# Minibinder variants against small ribosomal subunit protein bS20

The target is bacterial small ribosomal subunit protein bS20.

Target sequence: MANTKSAIKRIKISERNRIRNRVRLGKIKFYTKQFLKFLNENNIEEAKKILPEVISAIDKAAQKGTLHKNTAARKKSKLMKLLNQKLSANLSS

Starting binder sequence: SEKDEIIALFREIKDLYGEGKSISALSKDDVKVLRSLFSDMKSELEEIAKTEPDPSEIKATIKEIEKVIAIFKKRIVELEAEEKAAAEANQ

Co-folded model of the target and the binder:
């Protein structure tokens, strides 16, 4: 019956989307954690090197619908702000 | 393509964090996060392989992911043993 075949197709699509979303979110989670760890260690050079990768991962997730665009913008803004705050603190020291 | 994105991501993380000195710098929690991420990448590639006309590259990549997952599992066991030994030394 068309409803049963369509329901099975929707389940398979939903499962694939869920795994794909987890992969994208996992990338963001891990790279964000490394960025914050570098900032906490005052390792500004490594934090600056990894930040573009975190931004790219957030942008890709928004592009693919894993994150709402407003959520992605807030995440990126917060990361940039944290780096800038750390840079300002180091100059004052 | 979706498979190419996942393969590229695996290569990127493996090159940065998946071996040698770089893995030694990761905390147990970080290694667990990476293991989970690689497991999800493997699962996604397995799904893609079901509809791929020639899944040979995907299957080869899955085997590489499995090897790195095994390395991460071994590293977690090592870190847990180190924690246990340190706790016993303080008794």

All structures and outcomes here are computed rather than measured, so they are plausible but unconfirmed predictions.

## Mutant 1

The starting binder takes two changes: aspartate 29 to tryptophan and methionine 41 to leucine. Asp29 grazes target Lys33, and Met41 rests against target Val23. The pair is predicted to be severely damaging, so the start remains the running best. The model cannot place this mutant reliably, and either change could be responsible.

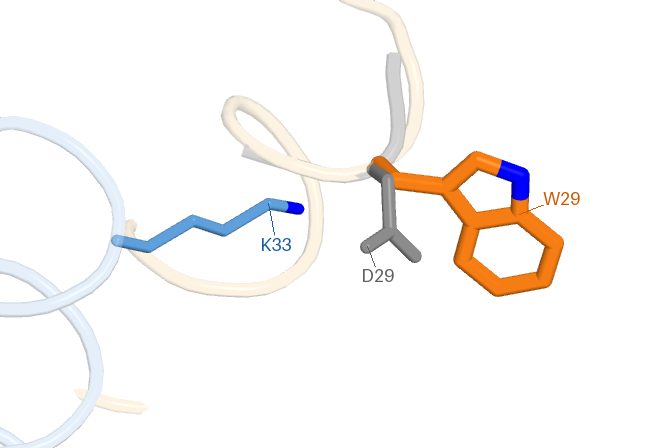
Aspartate 29 to tryptophan near target Lys33, overlaid on the earlier pose, with the old side chain gray, the new one orange and the target blue. These views use one predicted model apiece and draw its polar contacts as dashes; the discussion ignores those that don't recur across predictions.

## Mutant 2

The binder changes are isoleucine 13 to arginine and tyrosine 17 to leucine. The old residues lie against target Tyr31 and Phe30, respectively. Computed binding goes down sharply. No dependable pose emerges, perhaps because this aromatic patch suits neither an added charge nor the loss of a ring, though the effects are not separated.

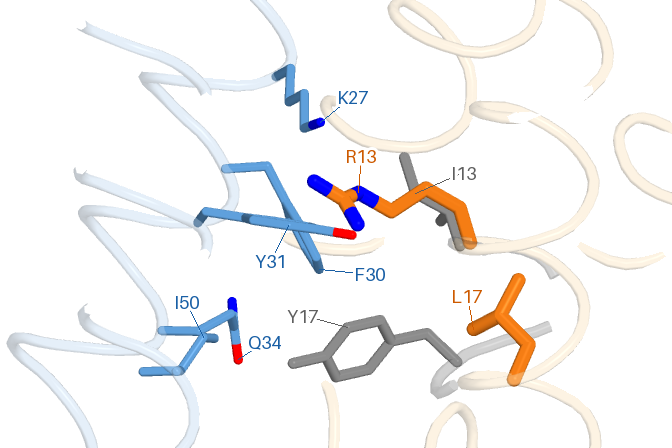
Isoleucine 13 to arginine and tyrosine 17 to leucine, overlaid on the earlier pose near target Phe30 and Tyr31.

## Mutant 3

This mutant changes binder aspartate 30 to tryptophan and aspartate 40 to phenylalanine. Asp30 forms salt bridges with target Lys33 and Lys37 and a hydrogen bond with Gln34, while Asp40 pairs with target Arg22. Predicted affinity is far lower. The binder's placement becomes uncertain, and bulky rings may fit poorly among these basic residues.

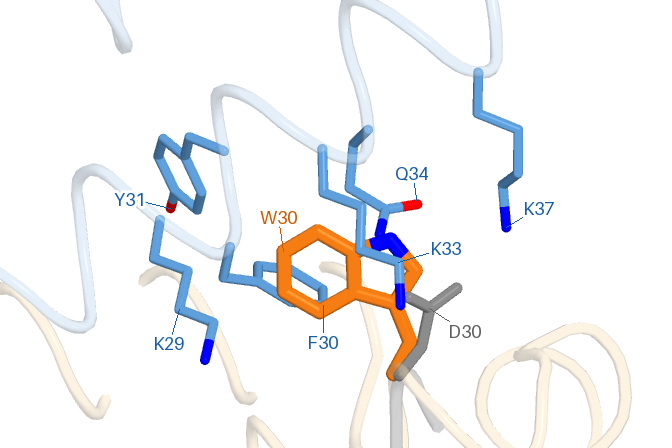
Aspartate 30 to tryptophan, overlaid on the earlier pose near target Lys33, Gln34 and Lys37.

## Mutant 4

The single change is binder leucine 16 to threonine. Leu16 only brushes target Tyr31. The modelled interaction gets much stronger, and this mutant becomes the running best. Thr16 makes no consistent contact with the target, so the contacts do not explain the gain.

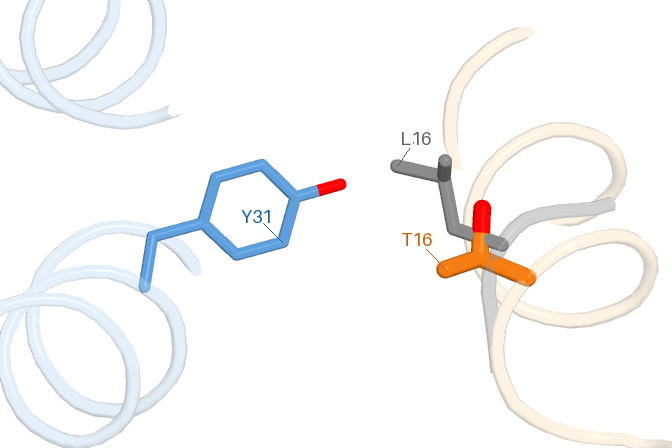
Leucine 16 to threonine beside target Tyr31.

## Mutant 5

Next comes binder glutamate 44 to arginine. Glu44 lies against target Ile19 and Arg20, forming a salt bridge with the latter. Computed binding goes down steeply. The model settles on no clear arrangement, plausibly because the new positive charge repels Arg20.

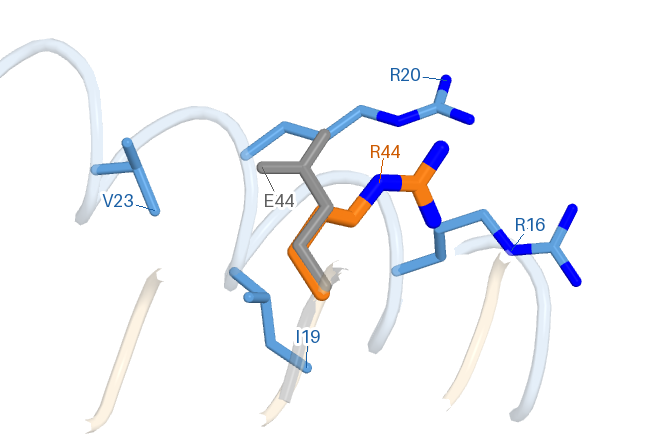
Glutamate 44 to arginine, overlaid on the earlier pose near target Arg16, Ile19 and Arg20.

## Mutant 6

In the binder's first helix, the change is isoleucine 13 to phenylalanine. Ile13 contacts target Tyr31. The change is predicted to be tolerated, with no clear gain, and is not kept. Phe13 reaches target Lys27, Phe30 and Tyr31, but binder Glu12 stops packing against Tyr31 and binder Asp29 loses a salt bridge to target Lys33. These effects may cancel.

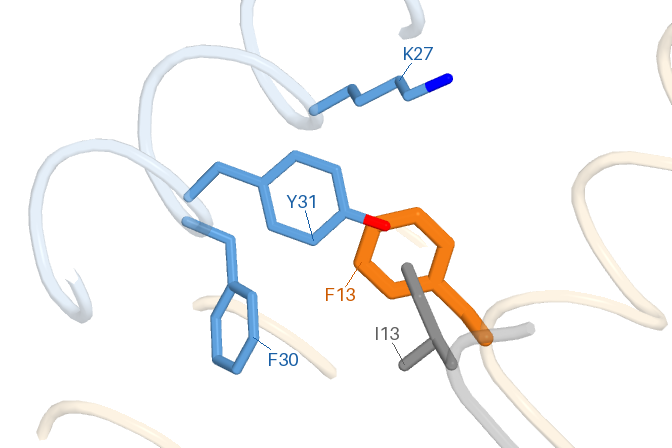
Isoleucine 13 to phenylalanine among target Lys27, Phe30 and Tyr31.

## Mutant 7

In the binder's third helix, the change is methionine 41 to glutamate. Met41 sits against target Val23. Predicted affinity is much lower. There is no trustworthy pose, probably because burying a carboxylate against valine strips away its water without offering a polar partner.

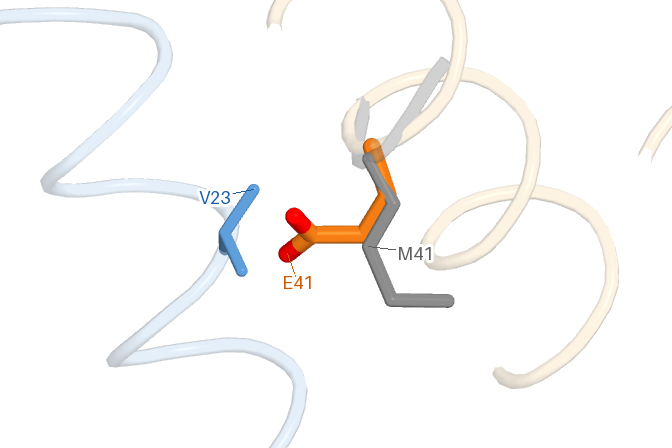
Methionine 41 to glutamate, overlaid on the earlier pose beside target Val23.

## Mutant 8

This mutant changes binder tyrosine 17 to arginine. Tyr17 leans on target Phe30. The modelled interaction gets far weaker. The new contacts cannot be read with confidence, but a flexible, charged chain is likely a poor substitute for the tyrosine ring.

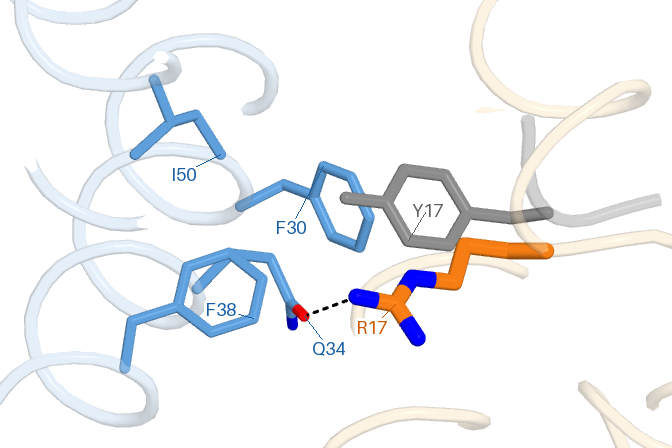
Tyrosine 17 to arginine near target Phe30, Gln34, Phe38 and Ile50.

## Mutant 9

The change is binder glutamate 5 to histidine. In the starting design, Glu5 forms a salt bridge with target Lys60. The replacement is predicted to be highly damaging. The complex is poorly defined, possibly because a mostly neutral histidine loses the attraction to this basic target.

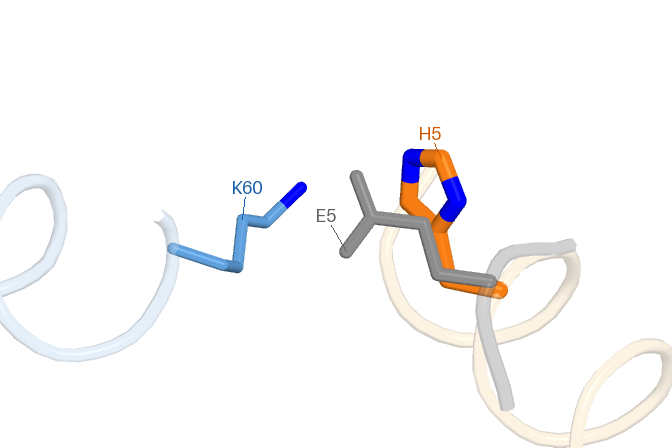
Glutamate 5 to histidine beside target Lys60.

## Mutant 10

Two binder neighbours change: serine 39 to methionine and aspartate 40 to threonine. Ser39 has no lasting target contact, whereas Asp40 pairs with target Arg22. Computed binding goes down greatly. No reliable pose remains. Threonine's branched side chain may unsettle the helix, but the methionine could also be at fault.

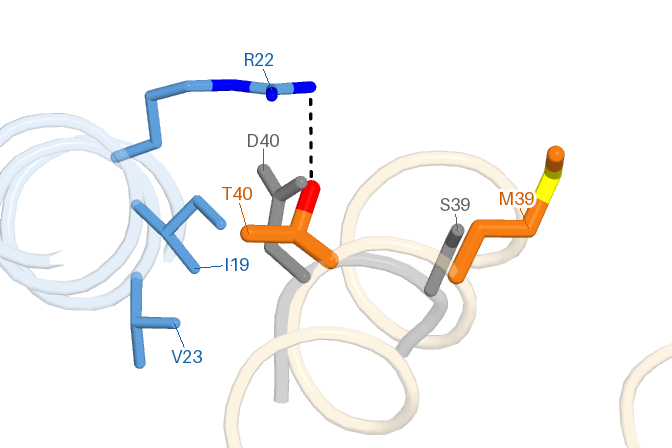
Serine 39 to methionine and aspartate 40 to threonine near target Ile19, Arg22 and Val23.

## Mutant 11

Here the change is binder tyrosine 17 to phenylalanine, at the contact with target Phe30. Predicted affinity is far lower. The model loses confidence in the placement although only a hydroxyl is removed. That group seems to matter, but Tyr17's packing contact does not explain why.

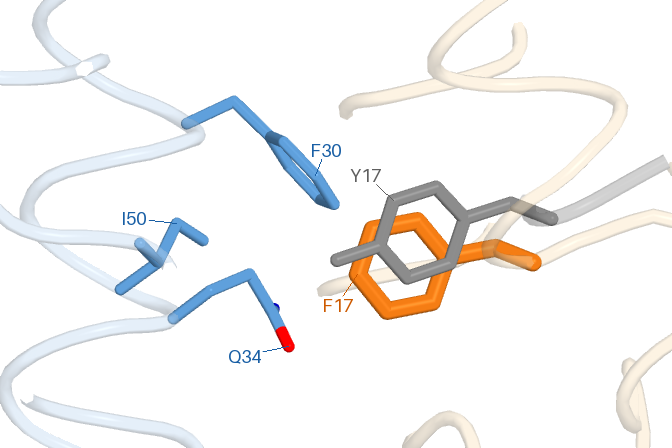
Tyrosine 17 to phenylalanine near target Phe30, Gln34 and Ile50.

## Mutant 12

The binder changes are leucine 26 to glutamate and aspartate 30 to isoleucine. Leu26, in a loop, skims target Phe30, Gln34 and Lys37, and Asp30 pairs with target Lys33 and Lys37. The modelled interaction gets much weaker. With no convincing pose, a disturbed loop cannot be distinguished from a poor fit of isoleucine beside the lysines.

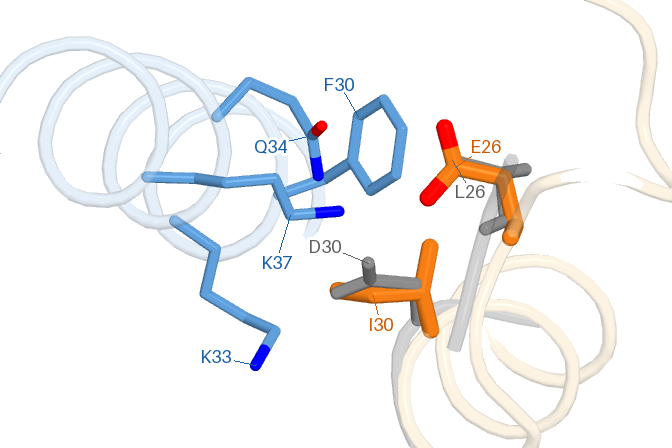
Leucine 26 to glutamate and aspartate 30 to isoleucine, overlaid on the earlier pose near target Phe30, Lys33, Gln34 and Lys37.

## Mutant 13

This mutant changes binder glutamate 44 to leucine. Glu44 touches target Ile19 and forms a salt bridge with Arg20. The change is predicted to be advantageous and joins Thr16 in the running best.

Leu44 lies against target Arg20. Binder Tyr17 gains contact with target Gln34, and binder Glu47 with target Arg16, while binder Glu12 stops packing against target Tyr31. Leucine probably suits the hydrocarbon stretch of Arg20, without the repulsion expected from arginine in mutant 5.

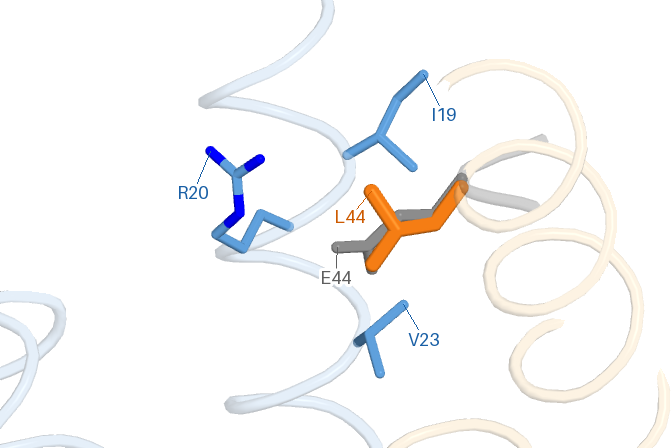
Glutamate 44 to leucine near target Ile19, Arg20 and Val23.

## Mutant 14

The change is binder aspartate 40 to serine. Asp40 rests on target Arg22 and pairs with its charge. Computed binding is about level, and the running best keeps Asp40. Ser40 touches target Val23 instead, suggesting that the salt bridge is dispensable in this background.

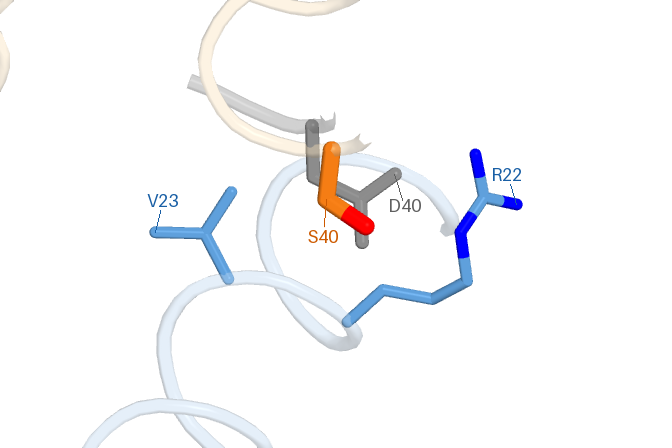
Aspartate 40 to serine beside target Arg22 and Val23.

## Mutant 15

The binder changes are isoleucine 13 to phenylalanine and threonine 16 to lysine. Ile13 touches target Tyr31, while Thr16 has no regular target partner. Computed binding goes up, and both changes enter the running best.

Phe13 spans target Lys27, Phe30 and Tyr31. Lys16 forms a hydrogen bond with target Tyr31 and a salt bridge with target Glu53, and binder Tyr17 trades contact with target Gln34 for Tyr31. Lys16 may also ease the repulsion between Glu53 and nearby binder Glu12. Since Phe13 alone is neutral in an earlier background, the gain likely comes from the lysine or from the combination.

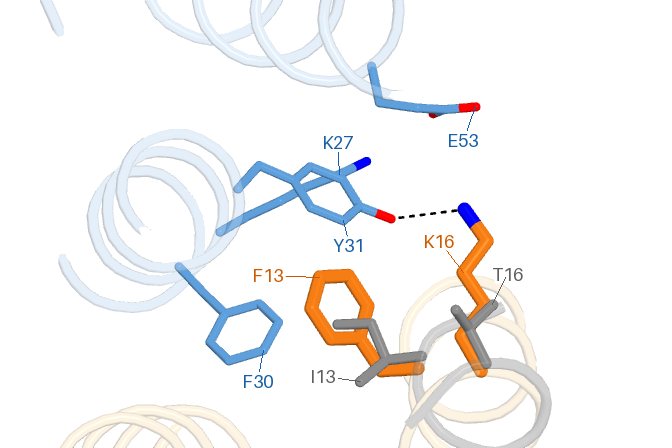
Isoleucine 13 to phenylalanine and threonine 16 to lysine among target Lys27, Phe30, Tyr31 and Glu53.

## Mutant 16

This mutant changes binder glutamate 2 to asparagine and glutamate 12 to tryptophan. Glu2 forms salt bridges with target Arg16 and Arg20. Glu12 pairs with target Lys27, hydrogen bonds to Tyr31 and sits near Glu53. Together the changes are predicted to be very damaging.

Asn2 touches target Arg20, and Trp12 lies on target Tyr31 and Glu53. Binder Lys16 loses both its partners, and binder Asp30 loses target Lys37. New contacts, including a salt bridge from binder Glu5 to target Arg24, apparently cannot replace the lost charge pairs.

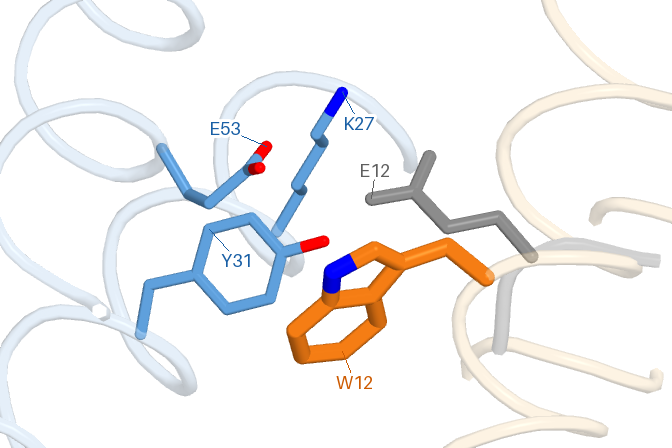
Glutamate 12 to tryptophan near target Lys27, Tyr31 and Glu53.

## Mutant 17

The binder changes are phenylalanine 13 to leucine and tyrosine 17 to glycine. Both rings contact target Phe30 and Tyr31, and Phe13 also reaches target Lys27. Predicted affinity is lower.

Leu13 retains Phe30 and Tyr31, but Gly17 makes no stable contact. Among other shifts, binder Lys16 loses its bonds to target Tyr31 and Glu53, while the backbone of binder Ala25 gains a hydrogen bond to target Lys37. Thinner coverage of the aromatic patch, or a helix loosened by glycine, could explain the decline.

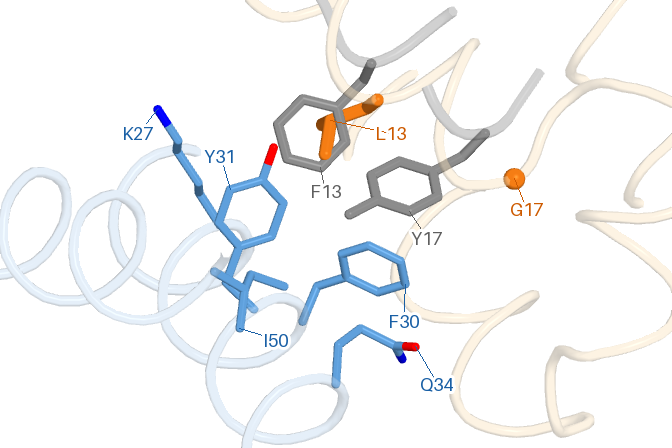
Phenylalanine 13 to leucine and tyrosine 17 to glycine near target Lys27, Phe30 and Tyr31.

## Mutant 18

The change is binder aspartate 30 to alanine. Asp30 pairs with target Lys33 and Lys37 and hydrogen bonds to Gln34. The modelled interaction is essentially unchanged, so Asp30 stays.

Ala30 only grazes target Phe30, Lys33 and Gln34, and binder Lys16 loses its hydrogen bond to target Tyr31. New packing of binder Leu26 against target Phe30, and binder Ile48 against target Arg16, may compensate.

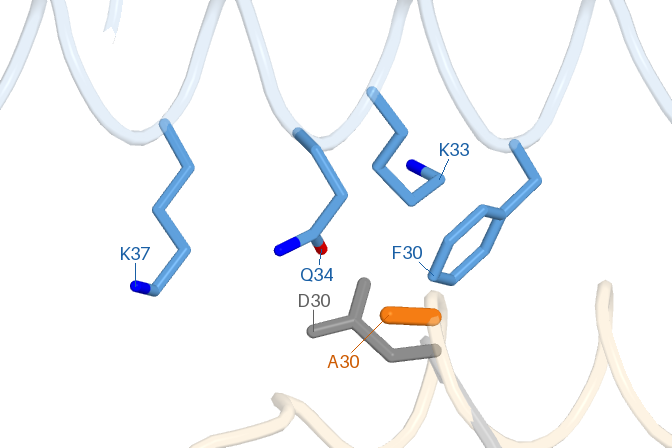
Aspartate 30 to alanine near target Phe30, Lys33, Gln34 and Lys37.

## The overall best

Mutant 15 ranks highest, with a confidently modelled interface and far higher predicted affinity than the start. Its net changes are isoleucine 13 to phenylalanine, leucine 16 to lysine and glutamate 44 to leucine.

Final binder sequence: SEKDEIIALFREFKDKYGEGKSISALSKDDVKVLRSLFSDMKSLLEEIAKTEPDPSEIKATIKEIEKVIAIFKKRIVELEAEEKAAAEANQ

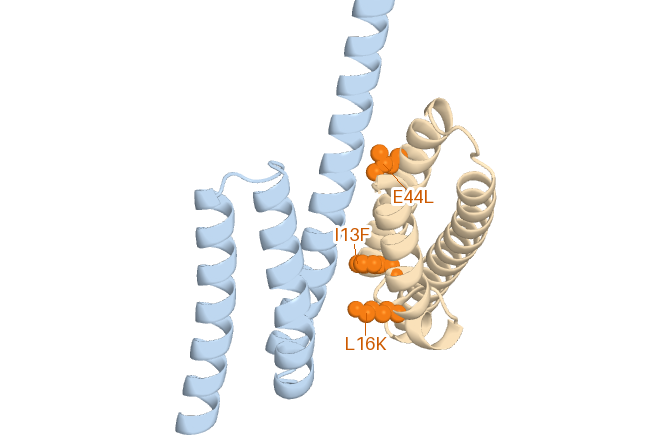
The final complex, with the target pale blue, the binder pale orange and side chains that differ from the start as orange spheres.

## What this target wants from a binder

The predictions favor covering target Phe30 and Tyr31 with binder Tyr17 and a hydrophobic residue at 13, supported by Val33 and Leu34. Further along the third helix, they favor nonpolar side chains: binder Leu37 and Met41 on target Val23, and binder Leu44 on target Arg20.

Around this core, they favor complementary charges: glutamates at binder positions 2, 5 and 12 for the basic surface, and Lys16, alongside Phe13, facing target Glu53. The evidence for positions 2 and 12 comes from a joint change. Binder Asp30 and Asp40 appear less critical, accepting alanine and serine, respectively.

The predictions disfavor arginine at binder position 44, glutamate at 41, histidine at 5 and every tested replacement of Tyr17, even phenylalanine. Bulky or branched residues at 30 and 40 also merit caution, although they appear only in paired changes.